Engineer: The target is a DUF3168 domain-containing protein from Lactobacillaceae: MTLSEWYEDAQAQLTADGLNPVFVQPDVKSTLPLVFVNVHVDSDMSSKTGTLSSVGQQVDIYDSIDTPPAEWEDFVRKVKWSLSKVTRWQSLTASNSIDTSMGDSTPLRRCMLIITLEGDY

The starting design is an 88-residue minibinder: SLFEKYKGPDREIAETLARKAPLLSDEDIAIVVDAGRQGRVPEKFKGKISRDLVERIRKTAAYFEYRDENMMFRLMYAAELVEKELNQ

Modelled complex:
């Protein structure tokens, strides 16, 4: 599976699951919650013995700070599950934070996912 | 061993499950890893799956939820593939 096929599959799966994927940098007018499919980084040097190439794909999940914590956690879980269907057997890591970098300084809930895509990408 | 054919992360996954997943035999682990990598239950294992295996995979996934979230997702995906095969 090529990386461009992964992007198409990820968009289709996230959309089918009702999770609002976006592929361009969101701004203060963007509809929340959203799933920003961000940049990727190639990383061959992290696998000294596996001989597999890997790609680190960043995905950012944003929602309002006013969203109740239980609803936020449920949305994040749904996004992770949706992406696991497309990524299939690969791995992902998650970091939660409060983000104030969006234009108007309004705090947002943020979860940064790094999806490790290994094999013939 | 059943795991010698695995490369890279799949071998690490199989060995971790062998150490930490008492509900899964080595053959069960081979089914999980092969099905997960291939996106379907391999033909050679179609006679060796059951709904009991699906339940044991799901219980194992629950063990990993707060210990190794990636293992949880991998096990949940494999459980769905096994269940799909049983359902035709």
């Amino acid at each position: 599976m090529t990386l461009s096929e992964w992007y198409e599959d990820a968009q289709a799966q996230l959309t089918a699951d009702g999770l609002n994927p976006v592929f361009v940098q969101p701004d203060v007018k963007s509809t929340l919650p959203l799933v920003f499919v961000n940049v990727h980084v190639d990383s061959d040097m992290s696998s000294k013995t596996g001989t597999l190439s890997s790609v680190g794909q960043q995905v950012d999940i944003y929602d309002s700070i006013d969203t109740p914590p239980a609803e936020w956690e449920d949305f994040v879980r749904k996004v992770k599950w949706s992406l696991s269907k497309v990524t299939r057997w690969q791995s992902l890591t998650a970091s939660n934070s409060i983000d104030t970098s969006m234009g108007d300084s309004t705090p947002l809930r943020r979860c940064m996912l790094i999806i490790t895509l290994e094999g013939d990408y | 061993s059943l795991f010698e054919k695995y490369k890279g992360p799949d071998r690490e996954i199989a060995e971790t499950l062998a150490r930490k997943a008492p509900l899964l035999s080595d053959e069960d682990i081979a089914i999980v890893v092969d099905a997960g990598r291939q996106g379907r239950v391999p033909e050679k294992f179609k006679g060796k799956i059951s709904r009991d295996l699906v339940e044991r995979i799901r219980k194992t996934a629950a063990y990993f939820e707060y210990r190794d979230e990636n293992m949880m997702f991998r096990l949940m995906y494999a459980a769905e593939l096994v269940e799909k095969e049983l359902n035709q």

Where do they meet?

Analyst: Every structure and outcome here is a computed prediction, with no assay behind it. The site spans a target helix bearing R77, K80, W81 and S84, the loop at R88 and W89, and the following strand, with E118 nearby. The binder's helix 4 supplies most of the contacts.

Engineer: Would A78→E in the binder disrupt binding?

Analyst: Yes, predicted binding is weaker. A78, on helix 4, only grazes target W89, and with glutamate there is no reliable pose. A larger, charged side chain may fit poorly there. The mutation is dropped.

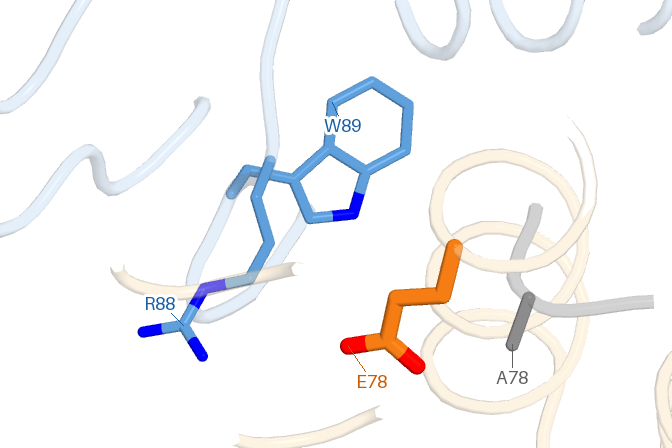
A78→E near target R88 and W89, with the old side chain gray, the new one orange and target residues blue. Only one of the repeated predictions is pictured each time, with dashes for its possible hydrogen bonds; some don't hold up in repeat predictions, and the text doesn't count them.

Engineer: I'm worried E65→D + Y77→I might wreck binding. Should I be?

Analyst: No, they seem to leave predicted binding alone. On helix 3, the shorter D65 keeps the salt bridge to target R77. On helix 4, I77 trades tyrosine's contact with target R88 for W81, S84 and K85, while binder V32 loses target W89. Neither mutation is kept.

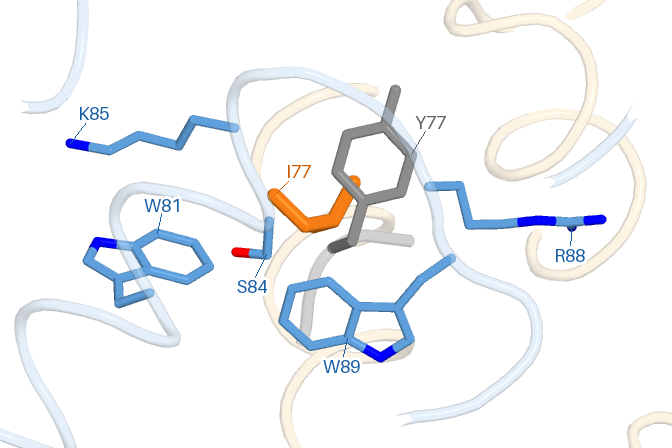
Y77→I with target W81, S84, K85, R88 and W89.

Engineer: Any binding benefit from F73→Y?

Analyst: No benefit or harm is predicted. Either ring on helix 4 rests against target K80, W81 and S84, so the hydroxyl appears to add little. Binder V32 again loses target W89. F73 stays.

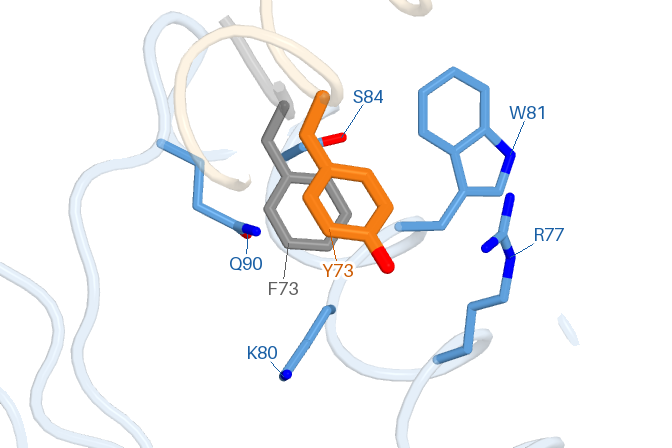
F73→Y with target K80, W81 and S84.

Engineer: Does E69→T sacrifice binding strength?

Analyst: Yes, predicted strength falls. E69, on helix 4, forms a salt bridge with target K80, and this candidate cannot be placed with confidence. Short, neutral threonine probably cannot replace that pairing, so E69 stays.

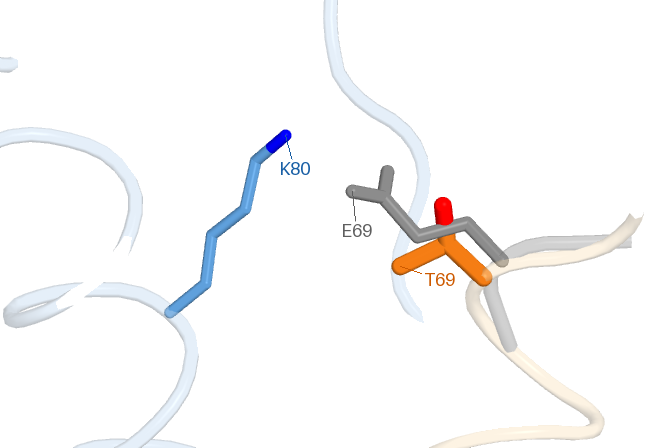
E69→T with target K80.

Engineer: Would P9→R disrupt binding?

Analyst: No, predicted binding looks undisturbed. P9, on helix 1, touches target E118. Arginine keeps that contact and adds a salt bridge, perhaps offset by the cost of ordering a flexible side chain. P9 stays.

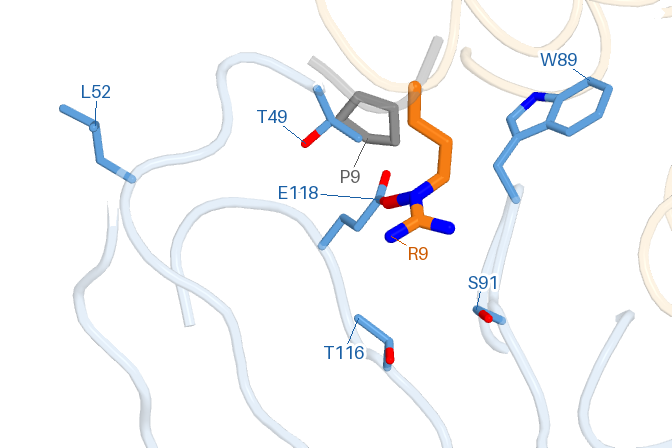
P9→R with target W89, S91 and E118.

Engineer: I'm worried Y77→R might wreck binding. Should I be?

Analyst: No, it is predicted to enhance it. Tyrosine lies against target R88, whereas arginine contacts T87 and R88 and hydrogen-bonds to the backbone of S84 and K85. Carbonyls exposed at a helix end plausibly suit its positive tip.

The pose also shifts. Binder I13, V32 and R74 stop packing against target W89, while target R88 gains a salt bridge from binder D10, packing from I13 and a backbone hydrogen bond from V33. This becomes the best design so far.

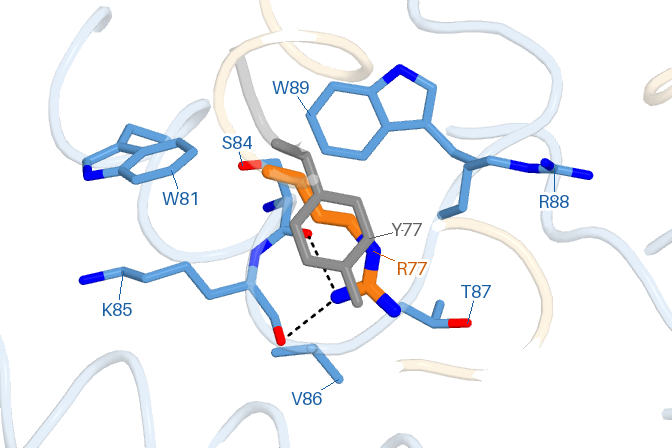
Y77→R with target S84, K85, T87 and R88.

Engineer: Any binding benefit from K7→H + R37→E?

Analyst: None, the pair is a large predicted liability. K7, in a loop, has no stable target contact, and R37, on helix 2, only brushes target R88. Those contacts do not explain why the candidate lacks a dependable pose. Both mutations are dropped.

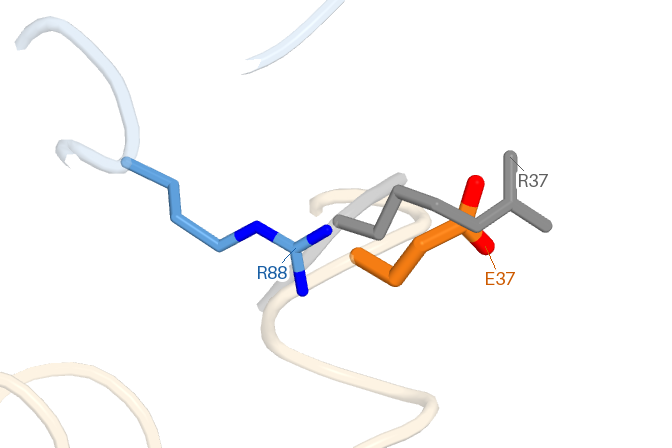
R37→E with target R88.

Engineer: Does F73→R sacrifice binding strength?

Analyst: Yes, predicted strength drops sharply. F73 now nestles among target K80, W81, S84 and W89, and with arginine no convincing pose emerges. This tryptophan-lined patch probably prefers an aromatic ring to a buried charge. F73 stays.

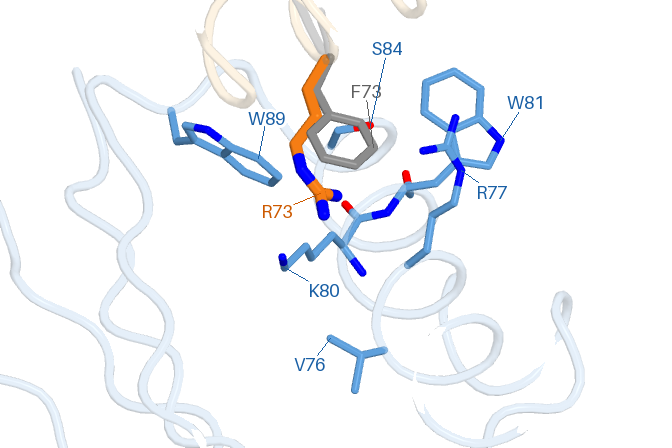
F73→R laid onto the earlier design's pose, with target K80, W81, S84 and W89.

Engineer: Would R74→N + R77→Q disrupt binding?

Analyst: Yes, modelled binding is severely disrupted. On helix 4, binder R74 leans on target R88 and hydrogen-bonds to the Q90 backbone, while binder R77 holds the target backbone at S84 and K85. The candidate has no reliable pose. Shorter, neutral amides may not sustain those bonds, though neither mutation can be blamed alone. Both arginines stay.

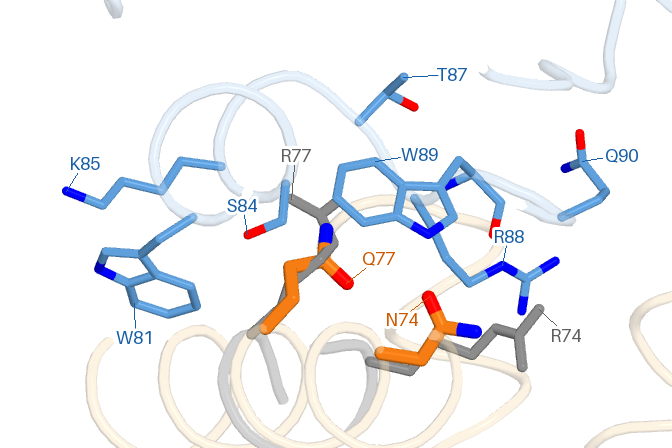
R74→N + R77→Q with target S84, K85, R88 and Q90.

Engineer: Should I worry that M76→K + E80→M might wreck binding?

Analyst: No, predicted binding improves. Both helix 4 positions touch target W81 before and after, and M80 also reaches target K85. Methionine may cover the tryptophan and the lysine's hydrocarbon stem better than glutamate, but the two mutations' effects cannot be separated. The gain comes despite binder M72 losing target R77, and binder R77 losing its contact with target R88 and its bond to the K85 backbone. This is now the best design so far.

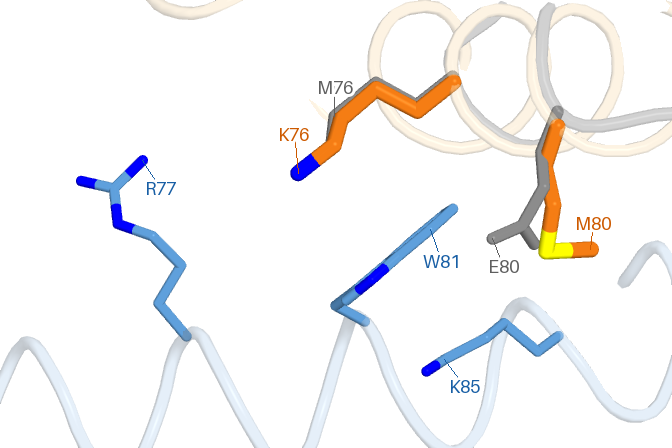
M76→K + E80→M with target R77, W81 and K85.

Engineer: Any binding benefit from P9→R in this design?

Analyst: None, here it is a predicted liability. Proline now sits against target E118 and Y121, whereas arginine touches Q90 instead. Binder R77 regains target R88, but binder I13, V33 and R74 all lose it. A previously neutral mutation can hurt, perhaps because the pose has since shifted. P9 stays.

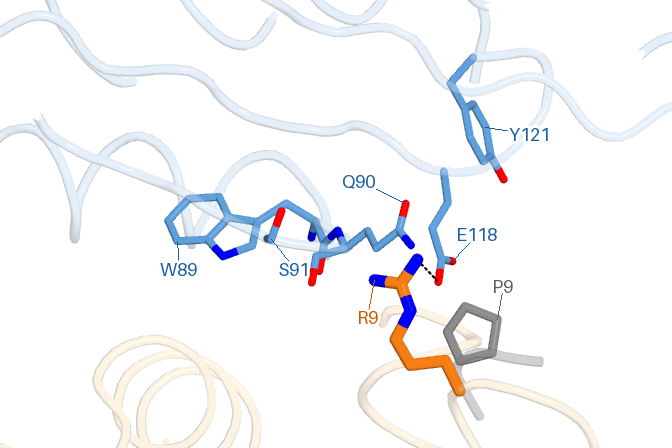
P9→R with target Q90, E118 and Y121.

Engineer: Does R37→M + R74→W sacrifice binding strength?

Analyst: Yes, computed strength declines. Binder R37 now contacts target Y121 and hydrogen-bonds to its backbone, while methionine merely skims R88. W74 lies against target R88 and W89, with the hydrogen bond moving from the Q90 backbone to that of W89, and binder P9 picks up Q90. The new packing may not repay the loss at Y121. Neither mutation is kept.

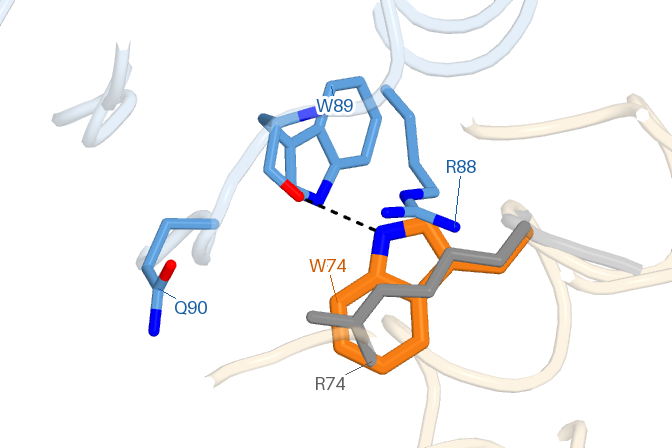
R74→W with target R88, W89 and Q90.

Engineer: Would V33→I + D34→N disrupt binding?

Analyst: Yes, predicted binding is far weaker. On helix 2, the V33 backbone hydrogen-bonds to target R88, but I33 hardly meets it. Position 34 has no lasting target contact either way. Binder I13 and R74 also lose R88, although binder R77 regains it. Extra bulk or the lost negative charge might unsettle this region. Both mutations are dropped.

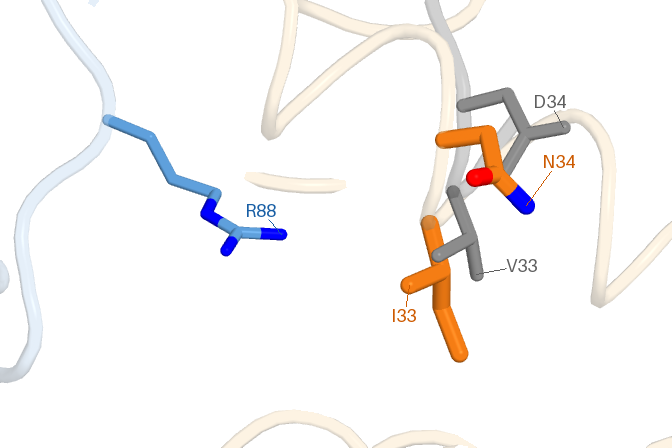
V33→I + D34→N with target R88.

Engineer: I'm worried R74→P might wreck binding. Should I be?

Analyst: Yes, binding is predicted to worsen greatly. Arginine supplies packing against target R88 and a bond to the Q90 backbone, and the proline candidate cannot be placed reliably. Proline donates no hydrogen bond and probably distorts helix 4 too. R74 stays.

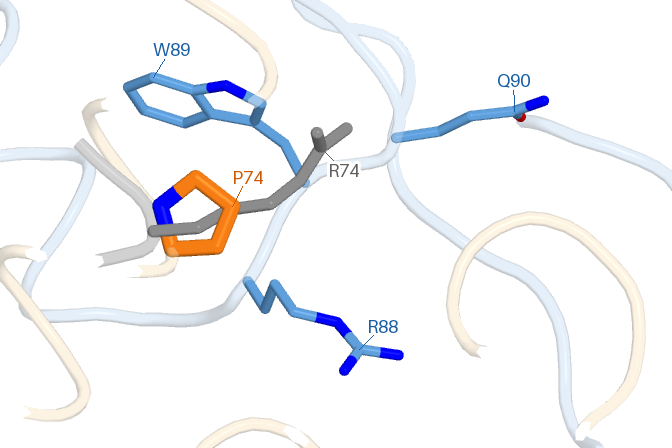
R74→P laid onto the earlier design's pose, with target R88, W89 and Q90.

Engineer: Any binding benefit from P9→R + V33→I?

Analyst: None, predicted binding is worse. R9 leaves target E118 and Y121 to contact Q90 and bond to its backbone. I33 loses the hydrogen bond to target R88, and binder I13 and R74 lose their packing there. New bonds from binder R74 and R77 to the target backbone at W89 and K85, respectively, apparently do not compensate. Neither mutation is kept.

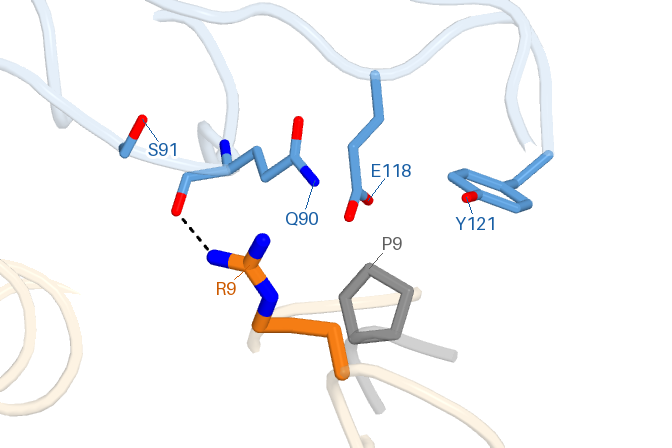
P9→R with target Q90, S91, E118 and Y121.

Engineer: Does F73→W sacrifice binding strength?

Analyst: No, predicted strength improves. Tryptophan keeps phenylalanine's contacts with target K80, W81, S84 and W89 and extends to target R77, while binder R77 recovers its packing against target R88. The larger ring system probably fills the patch more completely. This becomes the best design so far.

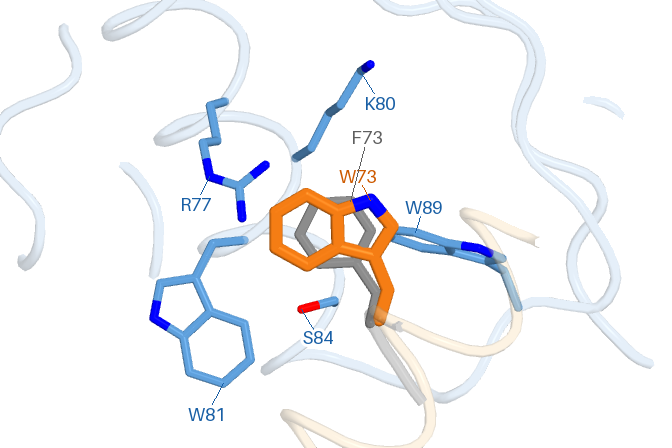
F73→W with target R77, K80, W81, S84 and W89.

Engineer: Which design is best overall?

Analyst: The one carrying F73→W + M76→K + Y77→R + E80→M, which has a confidently modelled interface and is predicted to bind far better than the start: SLFEKYKGPDREIAETLARKAPLLSDEDIAIVVDAGRQGRVPEKFKGKISRDLVERIRKTAAYFEYRDENMMWRLKRAAMLVEKELNQ

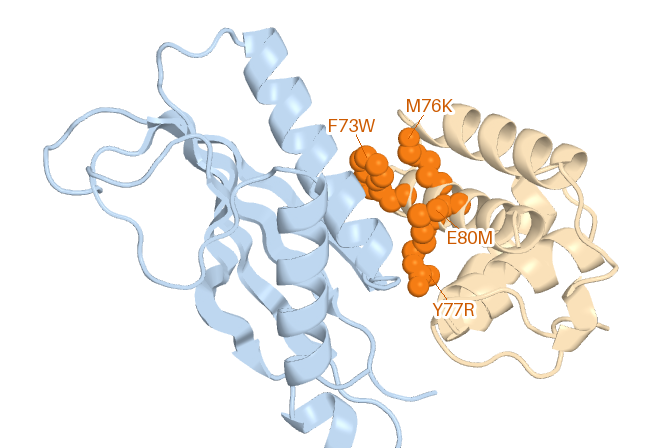
The final complex, with the target pale blue, the binder pale orange and side chains that differ from the start as orange spheres.

Engineer: So what does this target want from a binder?

Analyst: The predictions favor an interface centered on helix 4. Binder position 73 suits a large aromatic, with tryptophan the best tried, against target W81 and W89. Arginines at binder 74 and 77 reach the target backbone at Q90 and S84, and binder K76 and M80, favored as a pair, cover target W81. Acidic residues at binder 65 and 69 pair with target R77 and K80.

Around that core, the predictions favor keeping binder D10, I13 and V33 against target R88, and binder P9 and R37 against target Y121. They disfavor arginine at 73, glutamate at 78, threonine at 69, proline at 74 and, in the shifted pose, arginine at 9 or other mutations that pull helices 1 and 2 off target R88.